Our target was a ubiquinol-cytochrome c chaperone domain-containing protein from unclassified Alphaproteobacteria, and the chain we modelled may be only one domain of it. Proteins of this family are known for helping to assemble the respiratory cytochrome bc1 complex. Here was the chain: MFAFLSKQGRQRTKAARGLYATVMGASRNPAFFSVYNVPDTVEGRFEVLAMHGGVLVNRLSSPEMGSEGIKLAQAFFDVMFRDLDWSLREMGIGDLGVPRRVKKMMSAFKGRAVAYDEALKSGAGDVKHALIRNMYGMAQEISSSKLDMMVSYMQECAKKLADIELADFQQGKVILPELKLPEELDKNTKEECEENGSKEAA

The binder was a nanobody, a single antibody domain that usually reaches its target through three loops, CDR1, CDR2 and CDR3. It started as: EVQLVESGGGVVQPGGSLRLSCVASRIDVGFKIMAWYRQTPGNQRDWLATITLLGRTKYADSVKGRFTVSRDNAKNTVYLQMNSLRPEDTALYYCRDIGGNYWGQGTLVTVSS

Residues were numbered sequentially along each chain, not by an antibody scheme.

The site was almost entirely helical. Its greasy parts came from target residues such as Val57, Ile70, Phe77, Met106 and Ala113, and around them stood several lysines, Lys71, Lys103 and Lys110 among them. In the starting model, CDR1 of the binder placed Phe31 and Ile33 against the target's helices, with Asp28 in a salt bridge to target Lys103. CDR2 added Leu53 and Leu54, while CDR3 made a lighter contact through Ile98.

Every binding label in this talk was read off predicted structures; nobody measured any of them. A mutant replaced the incumbent only when it was predicted to be better, and each new mutant was built on the incumbent of the moment.

The first mutant carried two substitutions in CDR3, Ile98Val and Gly99Ser. Ile98 had rested on target Lys71, and Gly99 had only grazed target Gln74. The pair behaved as an improved binder in the predictions, and became the incumbent. Val98 kept the contact with Lys71, while Ser99 now packed against Gln74. The likely gain was the side chain that glycine lacked, though the two substitutions were never separated.

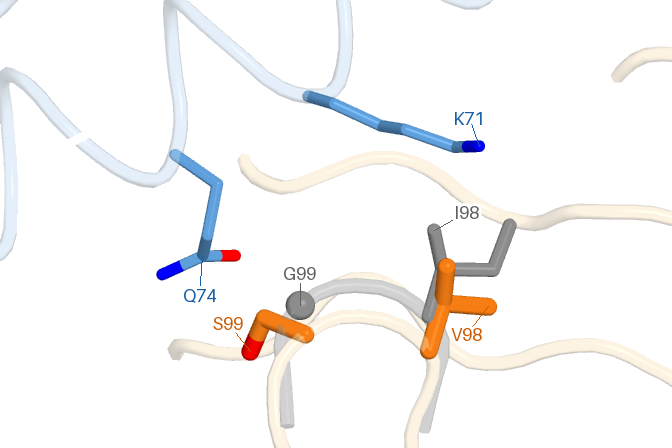
Ile98Val and Gly99Ser near target Lys71 and Gln74, with the old side chains in gray, the new ones in orange and the target's residues in blue. Each close-up shows one of several predicted models, with close polar atoms joined by dashes; only those that persist from model to model count as bonds in the text.

Next came Thr52Gln with Leu53Ala, both in CDR2. Thr52 had packed on target Ile70, and Leu53 on target Phe77. The predicted affinity flag read down, by a wide margin, and the incumbent stayed. The model no longer settled on a trustworthy placement, so there were no new contacts to interpret. Alanine offers much less greasy surface than leucine, which may have weakened the hold on Phe77, but the glutamine could equally have been at fault.

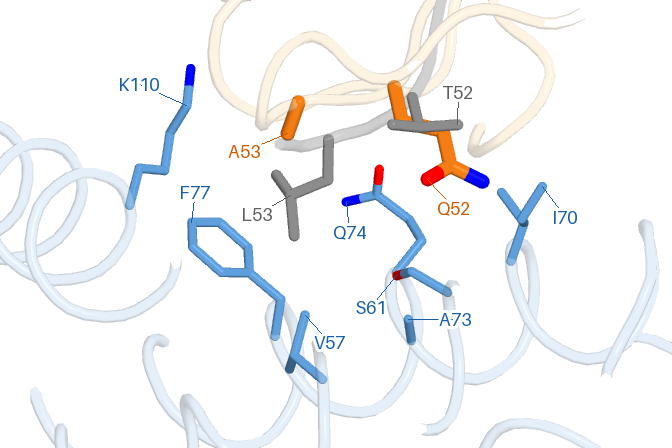
Thr52Gln and Leu53Ala laid onto the earlier design's pose, with target Ile70, Gln74, Phe77 and Lys110 among the residues drawn.

The third mutant combined Asp28Gly and Lys32Arg in CDR1 with Leu54Ile in CDR2. Asp28 had held its salt bridge to target Lys103, Lys32 had sat loosely near target Gln74 and Asp78, and Leu54 had packed on target Val57, Lys110 and Ala113. The predicted ranking placed this mutant far below the incumbent, which was kept. Arg32 did gain a salt bridge to Asp78. Against that, Gly28 made no lasting contact, Ile54 packed only on target Asn58, and Phe31 lost its packing on target Ser107. Losing the charge pair at Lys103 probably hurt, but three changes at once left the blame shared.

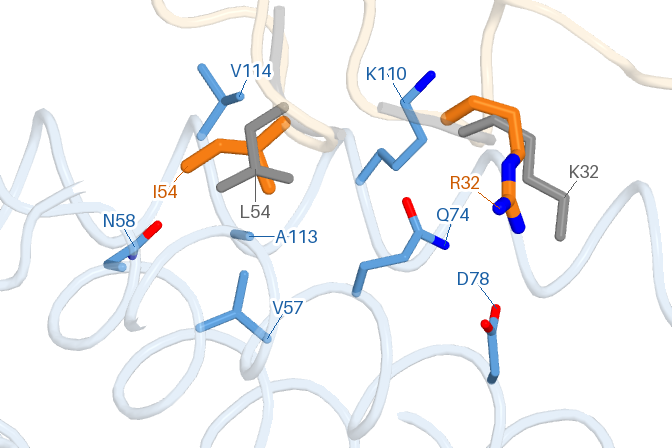
Lys32Arg and Leu54Ile, with target Asp78, Val57, Asn58, Lys110 and Ala113 among the residues drawn.

A single substitution followed, Ile33Leu in CDR1. Ile33 had packed on target Ile70, Lys71 and Gln74, and its backbone had hydrogen-bonded to Gln74. In silico, affinity improved over the incumbent, and Leu33 was carried forward. It kept all of those contacts. The differences appeared in CDR2: Leu53 now packed on target Lys110 and made a backbone hydrogen bond to it, and the Arg56 side chain hydrogen-bonded to the backbone of target Ser61. Leucine and isoleucine are equally greasy but differ in shape, so a small resettling of the loops may account for the gain.

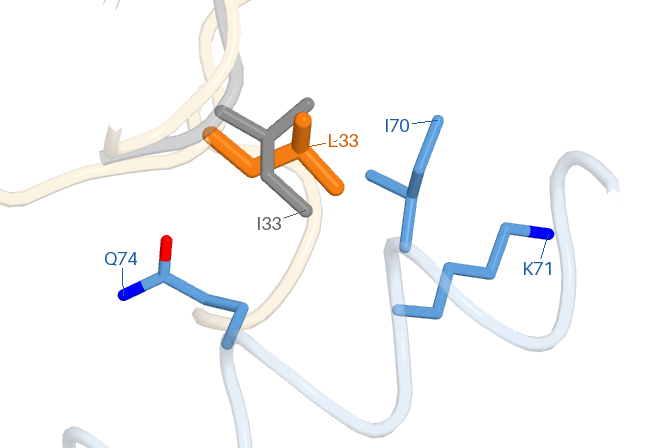
Ile33Leu beside target Ile70, Lys71 and Gln74.

Then came Lys32Tyr, alone. The lysine had made only glancing contact with target Gln74 and Asp78. This mutant behaved as a badly compromised binder in the model, and Lys32 was retained. Tyr32 touched the same two residues just as lightly, and Leu33 lost its packing on target Lys71. Removing a positive charge near Asp78 could have contributed, but the contacts hardly explained so large a drop.

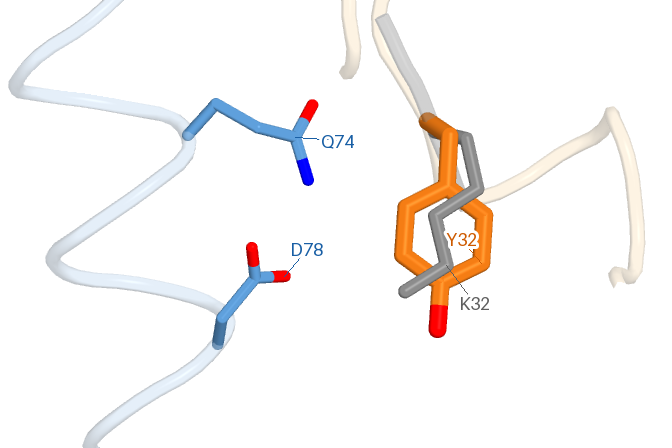
Lys32Tyr near target Gln74 and Asp78.

The next mutant paired Phe31Met in CDR1 with Arg56Tyr in CDR2. Phe31 had packed on target Phe77, Lys103, Met106, Ser107 and Lys110. Arg56 had bonded to the backbone of Ser61 and formed a salt bridge with target Asp117, with the like charge of target Lys121 nearby. The flag for computed affinity pointed down, and far down, so neither change was kept. Met31 kept most of its packing but lost Lys110. Tyr56 packed on Ser61 and hydrogen-bonded to Asp117, and Leu53 picked up packing on Gln74. Methionine is greasy but not aromatic, which may have mattered beside Phe77 and the lysines; the change at 56 could have contributed too.

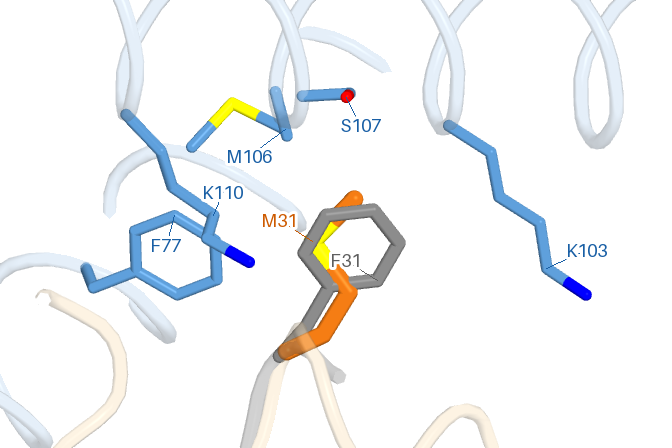
Phe31Met among target Phe77, Lys103, Met106, Ser107 and Lys110.

Three substitutions came together after that: Thr57Leu and Lys58Leu, at the end of CDR2, and Ser99Asn in CDR3. Thr57 had made no lasting contact, Lys58 had brushed target Ser67 and Ile70, and Ser99 had brushed Gln74 and Asp78. The predictions placed this mutant above the incumbent, and it took over that role. The side chain of Asn99 hydrogen-bonded to the backbone of target Lys71 and packed on Gln74. Leu57 still touched nothing steadily, and Leu58 only grazed Ile70. Arg56 gave up its salt bridge to Asp117 but packed on target Pro63. Asparagine's polar side chain was the clearest candidate for the gain, although no mutant tested it by itself.

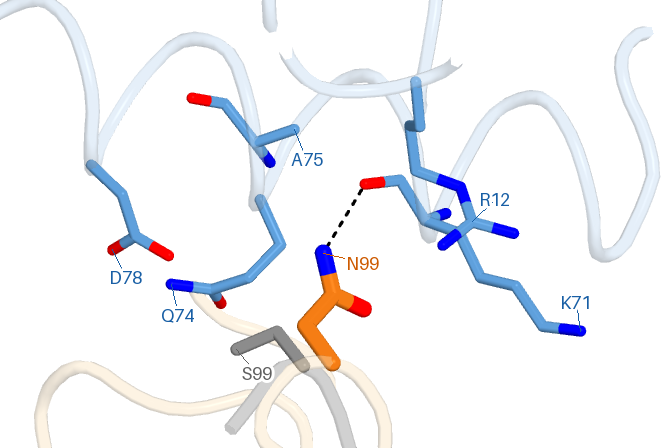
Ser99Asn, with target Arg12, Lys71, Gln74, Ala75 and Asp78 drawn.

Phe31Asp was next, joined by Asn99Ala and Gly100Ser in CDR3. Phe31 still had its broad packing, Asn99 its bond to Lys71, and Gly100 no steady contact. Predicted affinity declined sharply relative to the incumbent, which stayed in place. Asp31 formed salt bridges with Lys103 and Lys110, yet kept packing only on Phe77 and Met106. Ala99 merely grazed Gln74, Ser100 touched nothing steadily, and Val98 came away from Lys71. New charge pairs apparently did not repay the lost packing, though the three changes could not be told apart.

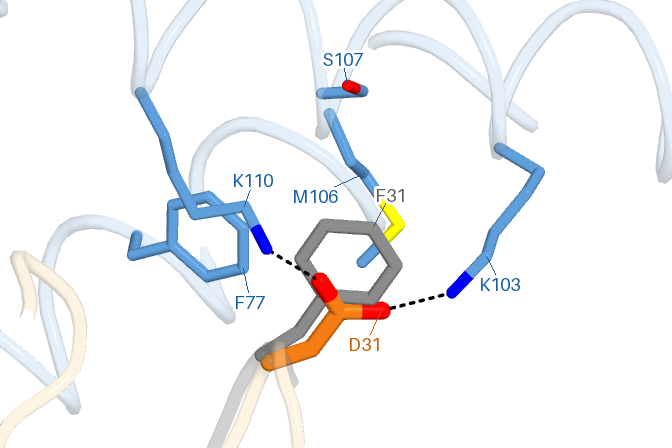
Phe31Asp, with target Phe77, Lys103, Met106, Ser107 and Lys110 drawn.

Phe31Asp returned with Leu33Ala and Asn99Phe. This set altered the aromatic anchor, the leucine packed on Ile70, Lys71 and Gln74, and the asparagine bonded to Lys71. The mutant behaved as a severely compromised binder by prediction, and was set aside. Asp31 again paired with Lys103 and Lys110, but its packing was gone. Ala33 kept only the backbone bond to Gln74. Phe99 packed widely, on target Arg12, Lys71, Gln74 and Ala75, and Arg56 regained its salt bridge to Asp117. The likeliest cost was the greasy surface lost at 31 and 33 together.

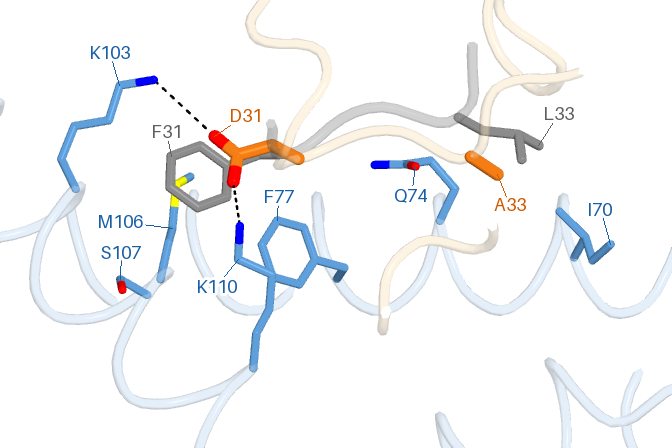
Phe31Asp and Leu33Ala, with target Ile70, Gln74, Phe77, Lys103 and Lys110 among the residues drawn.

Another mutant joined Phe31Asp to Leu53Ile. Leu53 had packed on Phe77 and Lys110 and made a backbone hydrogen bond to Lys110. The predicted flag was down once more, a plain drop rather than a collapse, and the incumbent held. Asp31 made the same two salt bridges without packing. Ile53 kept Phe77 but lost both contacts with Lys110, while Leu54 gained target Val114 and Leu58 packed on Ile70. Trading an aromatic ring for a charge again looked unfavorable, with Ile53 a possible partner in the loss.

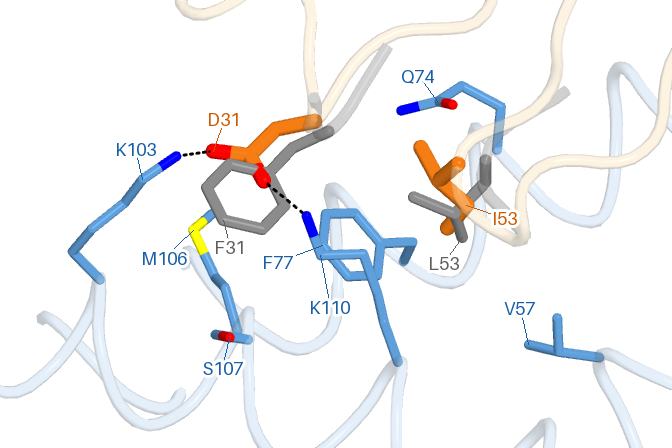
Phe31Asp and Leu53Ile, with target Val57, Phe77, Lys103, Met106 and Lys110 among the residues drawn.

Lys32Leu and Asn99Lys were then tried together. Lys32 had lain loosely by Gln74 and Asp78; Asn99 had its bond to the Lys71 backbone and its packing on Gln74. The mutant was placed far below the incumbent in the predicted ranking, and neither change survived. Lys99 formed a salt bridge with Asp78, while Leu32 only skimmed Gln74. Leu33 lost its packing on Gln74, and Val98 lost Lys71. The new charge pair evidently did not offset those losses, but the model could not say which substitution caused them.

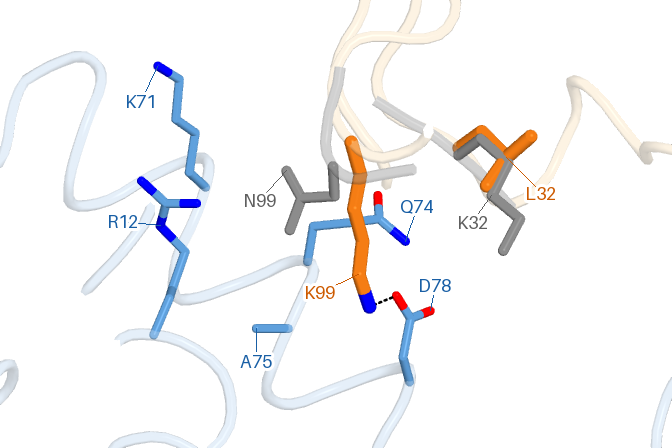
Asn99Lys and Lys32Leu, with target Arg12, Lys71, Gln74, Ala75 and Asp78 drawn.

The following mutant carried Arg56His in CDR2 and Asn101Asp in CDR3. Arg56 had bonded to the Ser61 backbone and packed on Pro63, and Asn101 had lightly touched target Leu5. In silico, affinity was about on par with the incumbent, which was therefore left unchanged. His56 only grazed Ser61, and Asp101 made no steady contact. The visible losses did not translate into a predicted penalty, and the contacts did not say why.

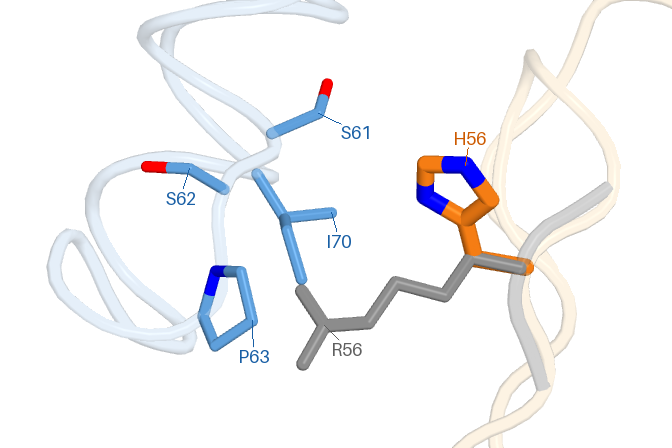
Arg56His, with target Ser61, Ser62, Pro63 and Ile70 drawn.

Val98Gln was tested alone, at the CDR3 position resting on Lys71. By prediction it behaved as a binder roughly equivalent to the incumbent, so Val98 remained. Gln98 still packed on Lys71, which fits the flat result: glutamine is polar, but long enough to keep that contact.

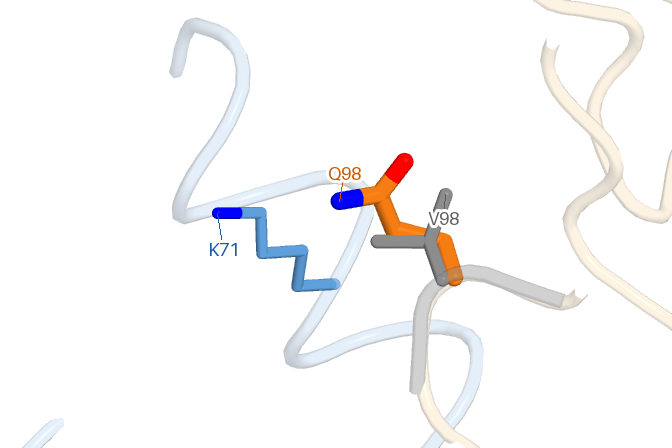
Val98Gln against target Lys71.

Next were Leu54Lys and Arg56Glu in CDR2, with Asn101Met in CDR3. Leu54 had packed on Val57, Lys110 and Ala113; Arg56 and Asn101 had the contacts just described. The predicted affinity flag fell a long way, and the incumbent stood. No dependable pose emerged, so the new side chains could not be read. A lysine in a greasy spot beside target Lys110 was a plausible cause, but not an isolated one.

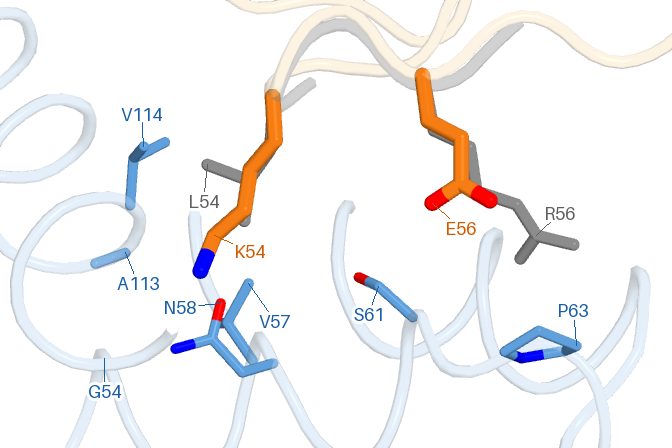
Leu54Lys and Arg56Glu laid onto the earlier design's pose, with target Val57, Asn58, Ser61, Pro63 and Ala113 among the residues drawn.

Asn101Asp then appeared by itself, again replacing the light touch on Leu5. The predictions placed it about level with the incumbent, and Asn101 was kept. Asp101 had no steady contact, so there had been little to lose. Set beside the earlier pair, this also suggested that His56 was tolerated.

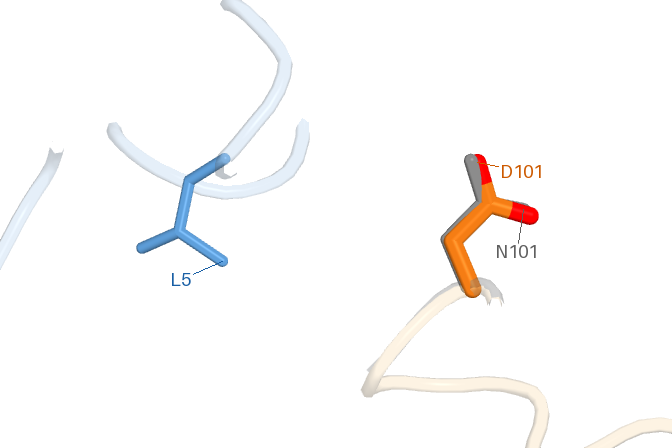
Asn101Asp near target Leu5.

The last mutant combined Leu54Ser with Asn99Asp. Leu54 had its packing on Val57, Lys110 and Ala113, and Asn99 its bond to Lys71 and packing on Gln74. Predicted affinity declined steeply relative to the incumbent, which was not replaced. Once more the model gave no pose worth trusting. Small, polar serine was a poor substitute for leucine's greasy surface, though Asp99 may have shared the blame.

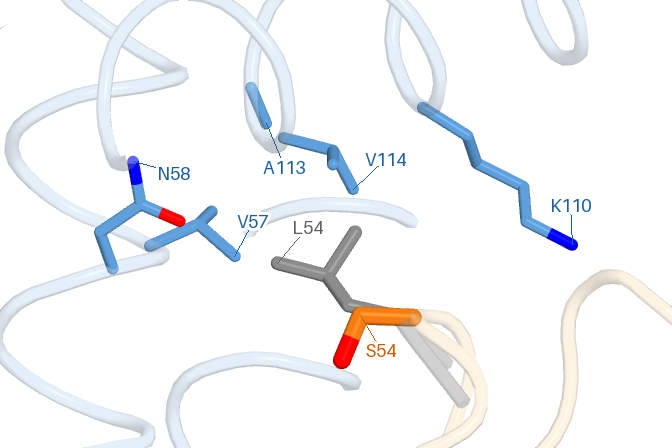
Leu54Ser laid onto the earlier design's pose, with target Val57, Asn58, Lys110, Ala113 and Val114 drawn.

The overall best was therefore the mutant that brought in Leu57, Leu58 and Asn99, on top of Leu33 and Val98. It was predicted to be far better than the starting design: EVQLVESGGGVVQPGGSLRLSCVASRIDVGFKLMAWYRQTPGNQRDWLATITLLGRLLYADSVKGRFTVSRDNAKNTVYLQMNSLRPEDTALYYCRDVNGNYWGQGTLVTVSS

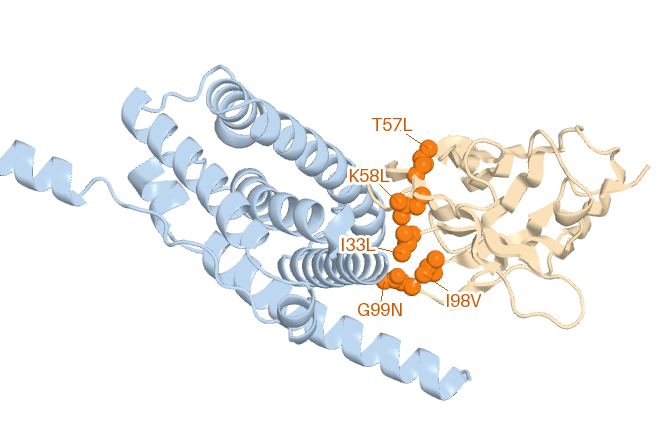
The whole final complex, target in pale blue and binder in pale orange, with the side chains that differ from the start as orange spheres.

So what did this target want from a binder? The predictions favored a greasy core. At 31 they favored phenylalanine, packed among target Phe77, Met106 and the lysines; aspartate found salt bridges there, yet every mutant carrying it fell, always with other changes aboard. At 33, leucine was preferred to isoleucine, a clean comparison. At 53 and 54, leucine was the safe choice: alanine or isoleucine at 53, and isoleucine, lysine or serine at 54, appeared only in mutants that fell, though never alone.

Around that core, the predictions favored keeping Asp28 opposite target Lys103, on the evidence of one combined mutant, and keeping Lys32, where tyrosine alone was costly for reasons the contacts barely showed. At 99, a modest polar side chain suited the spot: serine and then asparagine arrived with gains, while alanine, phenylalanine, lysine and aspartate came only with losses, all in combinations. Positions 98 and 101 were forgiving in the single changes tried, and 56 seemed to accept histidine. The main thing to avoid was giving up greasy packing for a new charge pair, because in these models that trade never paid.